We began with a nanobody of 124 residues and a target, the delta subunit of ATP synthase from Mesorhizobium japonicum. At the outset, the nanobody had no position on the target that could be modelled with confidence. Every structure and every statement about binding that follows was computed, and none was measured.

Here is the target: MAQSSSPISGVAERYAGSLFELALQANSVAKVESDLNSFEAMLAGSSDLTRLINSPVFSGEEQAKAIAAIADKAGITGLTGNFLRVVARNRRLFAVPGMIKAFRQIAAEHRGETAAEVTSAHELTAAQQTELKAALKSVAGKDVAISVTVDPSLLGGLVVKIGSRQIDTSLKTKLNSLKLALKEVG

And here is the starting nanobody: QVQLVESGGGLVQAGGSLRLSCAASRRLSSFRRMAWFRQAPGKEREFVAKILITGDRETYGDSVKGRFTISRDKGKNTVYLQMDSLKPEDTAVYYCAASREYSYSISEDFFDYWGQGTQVTVSS

Predicted structure:
Amino acid sequence: MAQSSSPISGVAERYAGSLFELALQANSVAKVESDLNSFEAMLAGSSDLTRLINSPVFSGEEQAKAIAAIADKAGITGLTGNFLRVVARNRRLFAVPGMIKAFRQIAAEHRGETAAEVTSAHELTAAQQTELKAALKSVAGKDVAISVTVDPSLLGGLVVKIGSRQIDTSLKTKLNSLKLALKEVG
Amino acid sequence: QVQLVESGGGLVQAGGSLRLSCAASRRLSSFRRMAWFRQAPGKEREFVAKILITGDRETYGDSVKGRFTISRDKGKNTVYLQMDSLKPEDTAVYYCAASREYSYSISEDFFDYWGQGTQVTVSS
Repeated sequence: MAQSSSPISGVAERYAGSLFELALQANSVAKVESDLNSFEAMLAGSSDLTRLINSPVFSGEEQAKAIAAIADKAGITGLTGNFLRVVARNRRLFAVPGMIKAFRQIAAEHRGETAAEVTSAHELTAAQQTELKAALKSVAGKDVAISVTVDPSLLGGLVVKIGSRQIDTSLKTKLNSLKLALKEVG
Repeated sequence: QVQLVESGGGLVQAGGSLRLSCAASRRLSSFRRMAWFRQAPGKEREFVAKILITGDRETYGDSVKGRFTISRDKGKNTVYLQMDSLKPEDTAVYYCAASREYSYSISEDFFDYWGQGTQVTVSS
């Protein structure tokens, strides 16, 4: 399997849109984003949690009880906690990683920002992330919300997708300048 | 129950302007997103512009950015597409679309309500 994609993103986006509407009505978009980021970090750090959300051997009820206990222990309460329970009851926990990404994009668009997915060979320092945001703002013409993934197999530098599309040829020169600036700390 | 009716299409010379209107049968506040799509003969339907109703945030397709402007009339149930600096490549049937859900996607699959379309023809 070289890659996964489209069908999961459709379901994920509809769930994220519903969550965003509720978060906006409750004036809690920032809280929900923070909670989702925490849960995403837990997924990255736990093979057991990843197995829980992906394995067909768990019943929906088992997943719902487990996710509720995990959310409570992590302090993910209120709207986000209730959301995870609903997703589990509907047997959609496998799509939660996509729901998190979709929520970020919806929230960024609502704030008037452009969402960017960045893949880097190495972790970016806070200073490097600040420089990256500034460079992307210059290219995109508005504030950019970045989401960074580290992929050590990358031959160095950065891969950037702005919105739902990868960088077109007209942006290549500006991104090469950004890549050179980031390598100076190398 | 929801009806979207486009108007304002027609024949115009290259370099000219047109303004399309999309009248909705429901208050615009009952929607989260409204958009314009277009379909040229023999081509797939393509995204043109989108507006978020709850903040008037606008998104444009790359081929129309800087030339087209989406807007809405807060006093009427109407969304507009102002098309300036028209090119023959802009010739298409233009469709108004709407959704009651938040979503970042510009795929037509995320818009549930559609008008019948209005023809825009740009002569050289």

Residues are numbered sequentially along each chain, without an antibody numbering scheme. Each variant was built on the best design up to that point, which I'll call the parent sequence.

## Variant 1: position 32

Arg32Lys, in the binder's CDR1 loop, was predicted to be beneficial. The nanobody now settled into a defined pose, with Lys32 lying against Glu21 on a target helix and forming a salt bridge to it. Arginine is positive too, so charge alone cannot explain the gain; perhaps the slimmer lysine fitted more easily. This became the parent sequence.

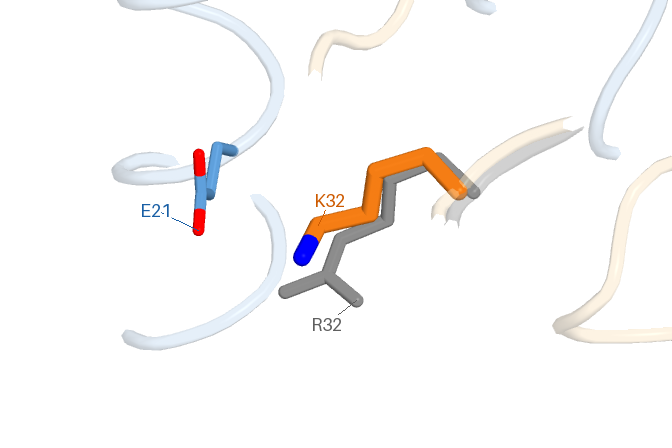
Arg32Lys beside target Glu21, with the old side chain in gray, the new one in orange and the target in blue. Dashes in these pictures mark polar contacts in a single prediction; only those that persist from model to model count as bonds in the text.

## Variant 2: position 33

Next door in CDR1, Arg33Tyr made computed binding go up. The arginine had found no lasting partner, whereas the tyrosine rested against target Glu109 and hydrogen-bonded to it. A ring tipped with a hydroxyl can both cover a glutamate's stem and bond to its carboxylate, which may be why it suited this spot.

Elsewhere, binder Leu52 gained contact with target His110, while binder Thr59 lost a hydrogen bond to Glu109, and binder Ser103 and Ser105 gave up some contact with target Glu13. We carried Tyr33 forward.

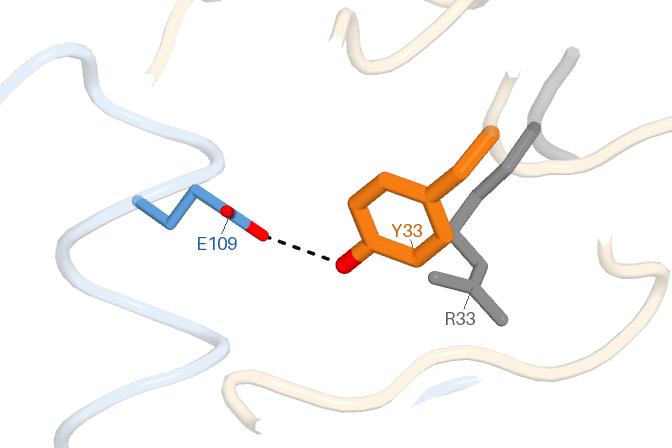
Arg33Tyr with target Glu109.

## Variant 3: positions 57, 104 and 105

Combining Arg57Tyr in CDR2 with Tyr104Trp and Ser105Lys in CDR3 gave a much poorer predicted binder, and the pose became unreliable. In the parent sequence, Arg57 had lain against target Glu109 and Gly112 and bonded to the backbone of His110. Binder Tyr104 had touched target Gln105 and Glu109 and bonded through its own backbone to Glu13, which binder Ser105 also touched. With all three replaced at once, no single mutation could be blamed. The parent sequence stayed.

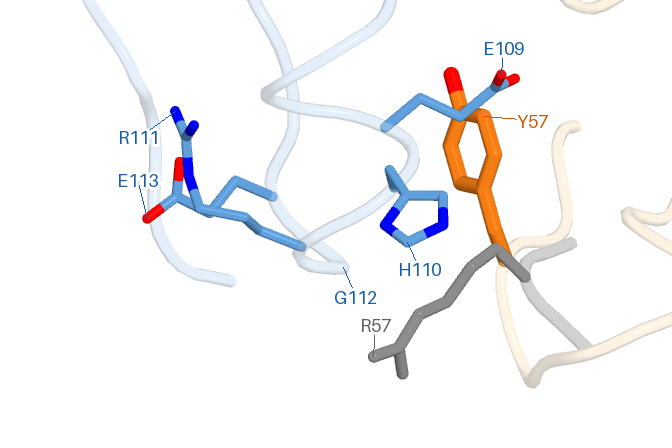
Arg57Tyr, laid onto the parent's pose, near target residues Glu109 to Glu113.

## Variant 4: positions 57, 103 and 105

With Arg57Tyr, Ser103Tyr and Ser105His, the nanobody was far less likely to bind, by the model. Again no dependable pose emerged. Besides replacing Arg57, this variant put rings in place of the small CDR3 serines at target Glu13, where Ser103 had made a hydrogen bond. Crowding is plausible, but the change at 57 could have been enough. We kept none of these mutations.

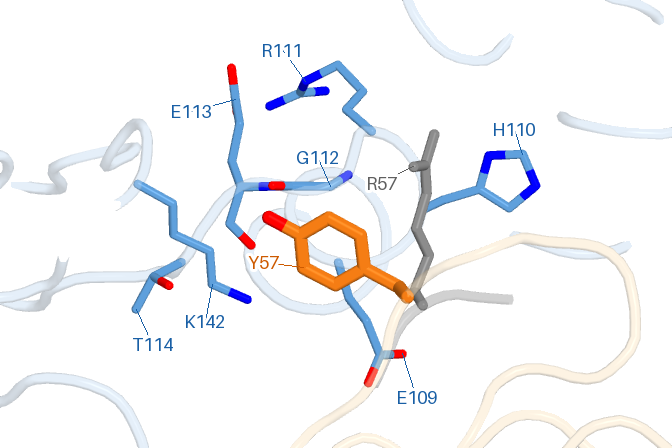
Arg57Tyr, placed on the parent's pose, with target residues Glu109 to Thr114 and Lys142.

## Variant 5: position 57

Arg57Asn on its own was predicted to be strongly deleterious. The arginine's contacts with target Glu109, His110 and Gly112 gave way to an uncertain pose. In this version of CDR2, a shorter, neutral side chain apparently could not take over its job, and the parent sequence was unchanged.

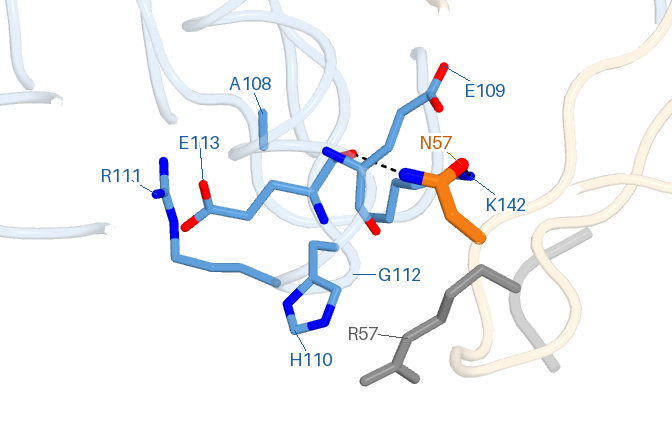
Arg57Asn near target residues Ala108 to Glu113 and Lys142.

## Variant 6: positions 55, 57 and 58

Gly55Asn, Arg57Asn and Glu58Thr, all in CDR2, together produced a better predicted binder. Where Gly55 had made no consistent contact, Asn55 hydrogen-bonded to the backbone of target Glu109 and His110. Asn57 bonded to the backbone of target Glu109 and Glu113, sat against Gly112 and also bonded to Lys142. Thr58 reached Lys142 through its own backbone, where Glu58 had had no regular partner. Binder Leu52 lost its contact with His110.

Amides both donate and accept hydrogen bonds, which suits exposed backbone where a target helix runs into a loop. Notice that the very mutation that had cost the pose alone now belonged to an improvement. Its effect depended on its neighbours, though we could not separate their contributions. All three entered the parent sequence.

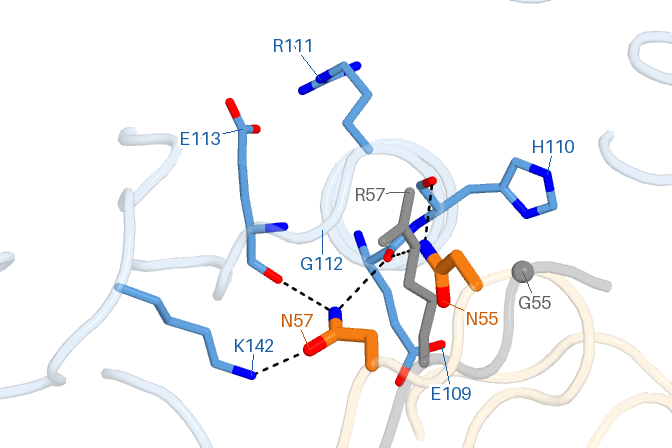
Arg57Asn and Gly55Asn with target residues Glu109 to Glu113 and Lys142.

## Variant 7: position 100

In CDR3, Arg100Leu was predicted to be neutral. Neither side chain held on to the target, which probably explains why trading a charge for a hydrocarbon mattered so little. Binder Leu52 regained target His110, and binder Phe110 slipped off target Gly10. We retained Arg100.

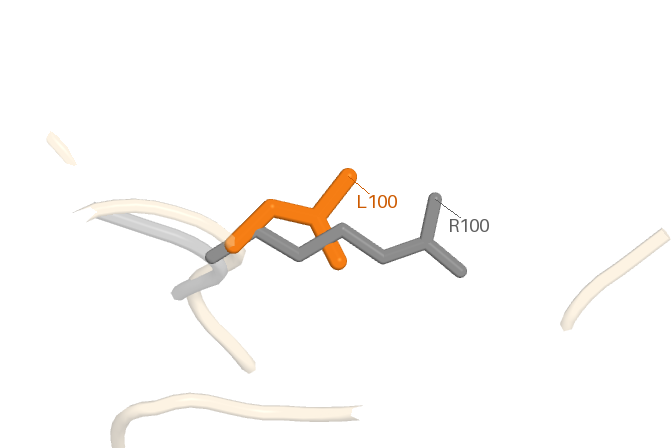
Arg100Leu, with no target residue close enough to be drawn.

## Variant 8: position 106

Computed binding stayed about level with Ile106Thr, also in the binder's CDR3. Neither isoleucine nor the smaller, polar threonine made a persistent contact with the target, so there seemed little to gain or lose. The mutation was not kept.

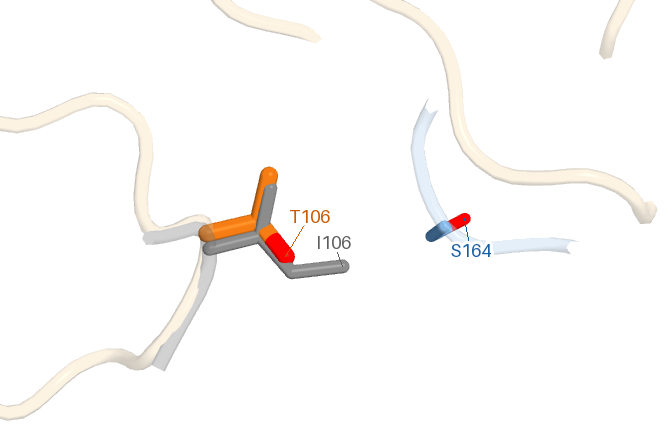
Binder mutation Ile106Thr with target Ser164.

## Variant 9: positions 57, 103 and 108

Asn57Tyr in CDR2, with Ser103Lys and Glu108Ile in CDR3, made computed binding go down. Tyr57 spread across target Glu109, Gly112, Glu113 and Lys142 and kept the bond to the Glu113 backbone, but lost the asparagine's bonds to Glu109 and Lys142. Lys103 only grazed target Glu13, Ile106 and Glu109, giving up the serine's bond to Glu13 despite its complementary charge. Binder position 108 stayed out of the interface.

Hydrogen bonds from binder Asp62 to target Ser164, and from the backbone of binder Asp109 to target Arg14, also went. Broader contact apparently did not make up for lost hydrogen bonds, and we stayed with the parent sequence.

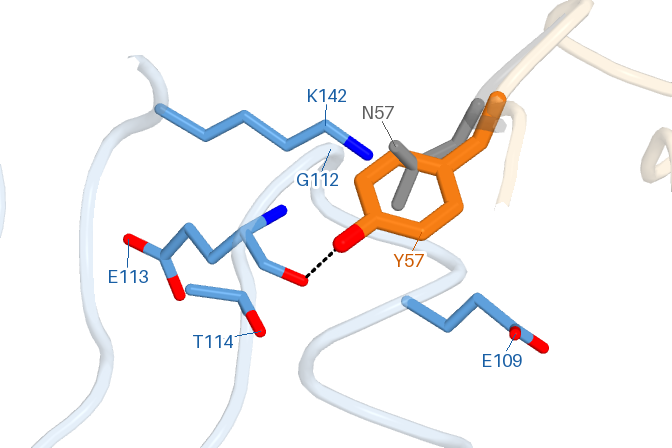
Asn57Tyr with target Glu109, Gly112, Glu113, Thr114 and Lys142.

## Variant 10: position 33

Back in CDR1, Tyr33Ile left the nanobody much less likely to bind, by the model. Isoleucine, shorter and without a hydroxyl, kept neither of the tyrosine's interactions with target Glu109, and the pose shifted. Binder Leu52 and Asn55 lost their hold on Glu109, and Asn57 came off target Gly112. New contacts from binder Leu52 and Thr54 to target His110, and from Lys32 to target Glu21, did not compensate. Tyr33, which we kept, seemed to help position CDR2 as well.

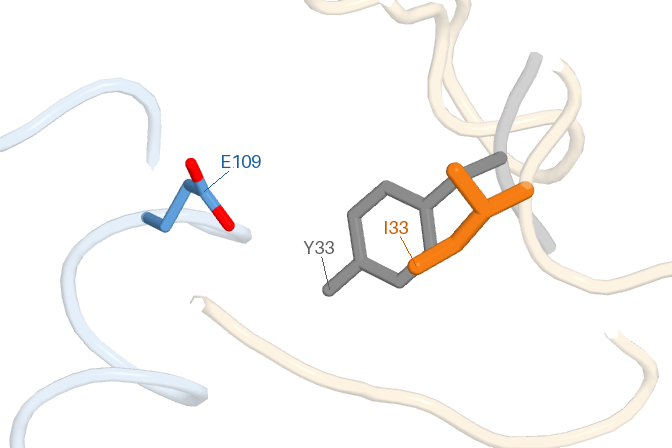
Tyr33Ile with target Glu109.

## Variant 11: position 102

The CDR3 mutation Tyr102Trp gave an essentially equivalent predicted binder. Tyr102 had nestled against target Phe20, Glu21, Leu24 and Ile106, a largely hydrophobic patch between helices. Tryptophan kept those contacts, extended to Gly17 and His110, and hydrogen-bonded to Glu21, while binder Asp62 lost its bond to target Ser164. The patch accommodated either ring, but the extra contact brought no clear advantage, so Tyr102 remained.

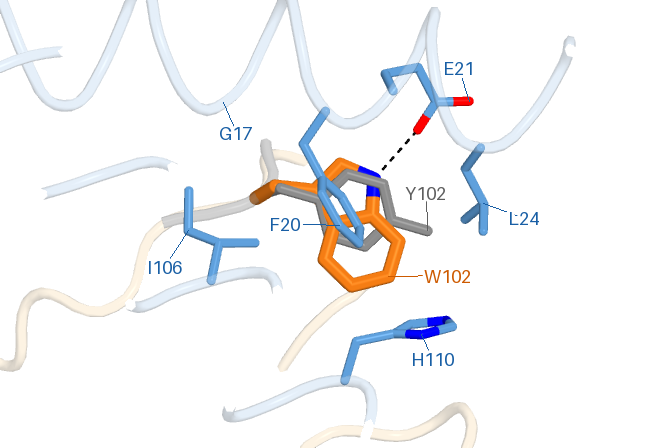
Tyr102Trp among target Gly17, Phe20, Glu21, Leu24, Ile106 and His110.

## Variant 12: position 33

Tyr33Lys was predicted to be deleterious. You might expect a lysine to pair with target Glu109, but, like the original arginine, it made no stable contact. The salt bridge from binder Lys32 to target Glu21 also disappeared, along with the Asp62 bond to target Ser164 and the contact of Tyr102 with target Ile106. Binder Ser103 and Ser105 gained contacts with target Glu13, and Asp62 with target Arg165, but these were not enough. The position seemed to favor tyrosine's ring and hydroxyl over a positive charge, and the parent sequence stood.

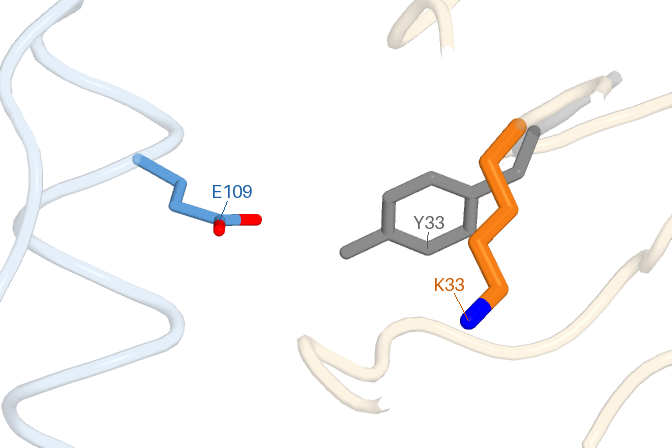
Tyr33Lys with target Glu109.

## Variant 13: positions 54, 100 and 109

Three conservative mutations, Thr54Ser in CDR2 and Arg100Lys and Asp109Glu in CDR3, left computed binding roughly unchanged. Binder position 54 still only brushed target His110, and position 100 still had no partner. Binder position 109 kept its bond to target Arg14, which ran through the binder's backbone and so presumably depended little on side-chain length. Binder Tyr104 picked up target Gly163, and Asp62 let go of target Ser164. None of the three was adopted.

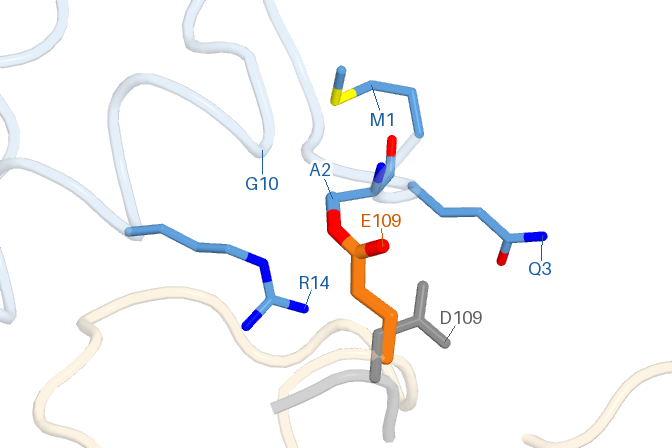
Binder mutation Asp109Glu with target Met1, Ala2, Gln3, Gly10 and Arg14.

## Variant 14: position 101

With Glu101Ser in CDR3, the nanobody was about as likely to bind as before, by the model. Yet the glutamate's salt bridge to target Arg14 was gone, as was the backbone bond from binder Asp109 to that arginine. The contacts do not explain this tolerance, although salt bridges exposed to water often contribute little. The parent sequence kept Glu101.

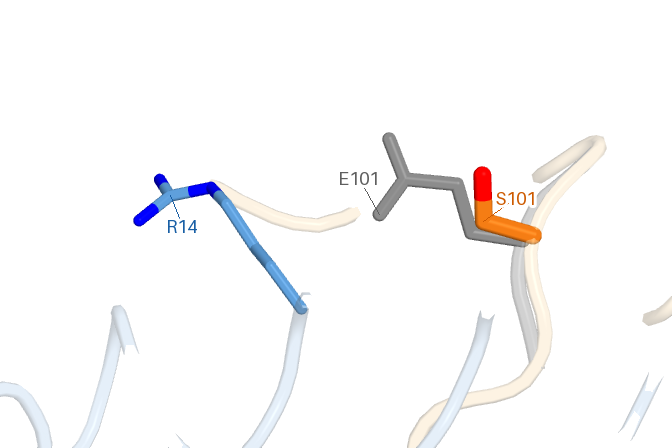
Glu101Ser with target Arg14.

## Variant 15: position 104

Computed binding fell sharply with Tyr104Asp, and no trustworthy pose remained. This CDR3 tyrosine had lain across target Gln105, Glu109 and Ala115, bonding to the backbone of Ala115 and, through its own backbone, to Glu13. Aspartate removed the ring and brought a negative charge near target glutamates; either could account for the loss. We kept the tyrosine.

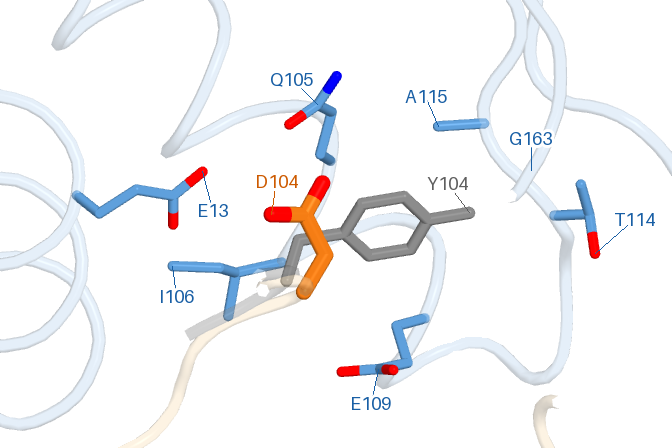
Tyr104Asp, overlaid on the parent's pose, with target residues including Glu13, Gln105, Glu109 and Ala115.

## Variant 16: positions 52, 58 and 110

Leu52Asn and Thr58Asp in CDR2, together with Phe110Tyr in CDR3, made a far poorer predicted binder. Leu52 had pressed against target Glu109, whereas Asn52 scarcely reached it or His110. Asp58 preserved the backbone bond to target Lys142. Binder Tyr110 stayed on target Gly10 and Glu13 and added a hydrogen bond to Glu13, but lost the phenylalanine's contact with Arg14.

Binder Lys50 lost its salt bridge to target Glu109, and Asn55 and Asn57 lost bonds to the target backbone at Glu109 and Glu113, respectively. Asn57 instead bonded to the His110 backbone, and binder Ser103 and Tyr104 leaned on Glu13. A loosened CDR2 network was a plausible cause, though no mutation was isolated. The parent sequence was retained.

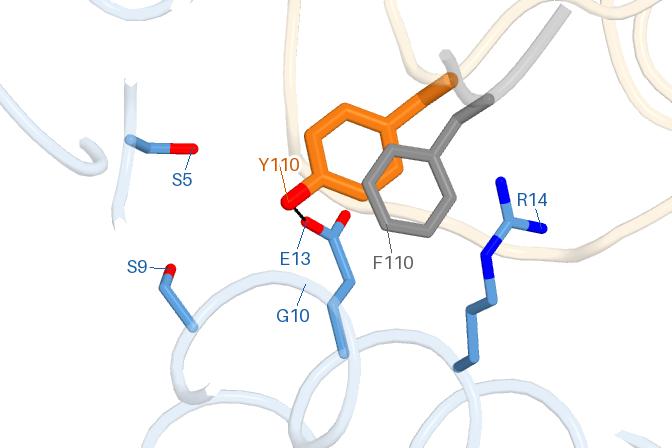
Phe110Tyr with target Ser5, Ser9, Gly10, Glu13 and Arg14.

## Variant 17: positions 57, 102 and 110

Asn57His in CDR2, with Tyr102His and Phe110Gly in CDR3, was predicted to be severely deleterious. The nanobody could no longer be placed with confidence. This variant replaced the amide bonded to the target's loops, put a smaller, more polar ring at the Phe20 and Leu24 patch, and removed the ring that had covered target Gly10, Glu13 and Arg14. Any of these might have mattered, and none was carried forward.

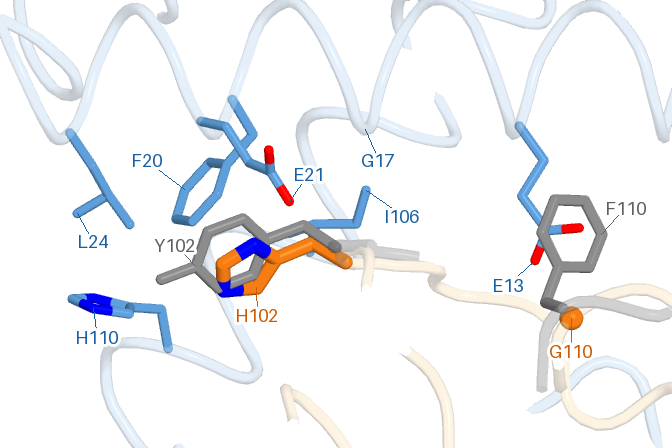
Tyr102His and Phe110Gly with target Glu13, Gly17, Phe20, Glu21, Leu24, Ile106 and His110.

## What the predictions favor

The best design overall was variant 6, carrying Arg32Lys, Arg33Tyr, Gly55Asn, Arg57Asn and Glu58Thr. It was a far better predicted binder than the starting nanobody, with a confidently modelled interface.

Its sequence was: QVQLVESGGGLVQAGGSLRLSCAASRRLSSFKYMAWFRQAPGKEREFVAKILITNDNTTYGDSVKGRFTISRDKGKNTVYLQMDSLKPEDTAVYYCAASREYSYSISEDFFDYWGQGTQVTVSS

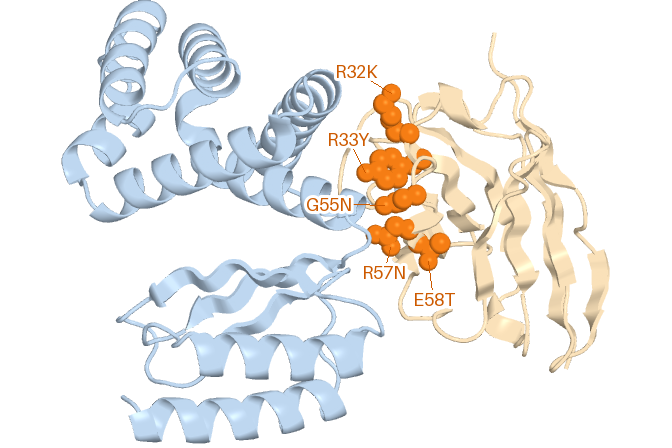
The whole final complex, with the target in pale blue, the binder in pale orange and the side chains that differ from the start as orange spheres.

So what did this target want? The predictions favored a binder gathered around target Glu109, with tyrosines at binder positions 33 and 104, supported by Leu52 and a salt bridge from Lys50. They favored lysine at 32, facing target Glu21, and asparagines at 55 and 57, introduced along with Thr58, to bond with the target backbone from Glu109 to Glu113 and with Lys142. A large aromatic at 102, either tyrosine or tryptophan, suited the target's Phe20 and Leu24 patch. Binder Ser103, Ser105 and Phe110, around target Glu13, looked worth preserving, although they were only changed in combinations. Binder positions 100, 101 and 106 tolerated the substitutions tried.

The predictions argued against isoleucine or a positive residue at 33, aspartate at 104, and asparagine at 57 without its accompanying CDR2 changes. Every variant with a ring at 57 also fared worse, though always alongside other mutations. On this glutamate-rich surface, the model favored well-placed aromatic rings and hydrogen bonds, and an opposite charge alone was no guarantee of a gain.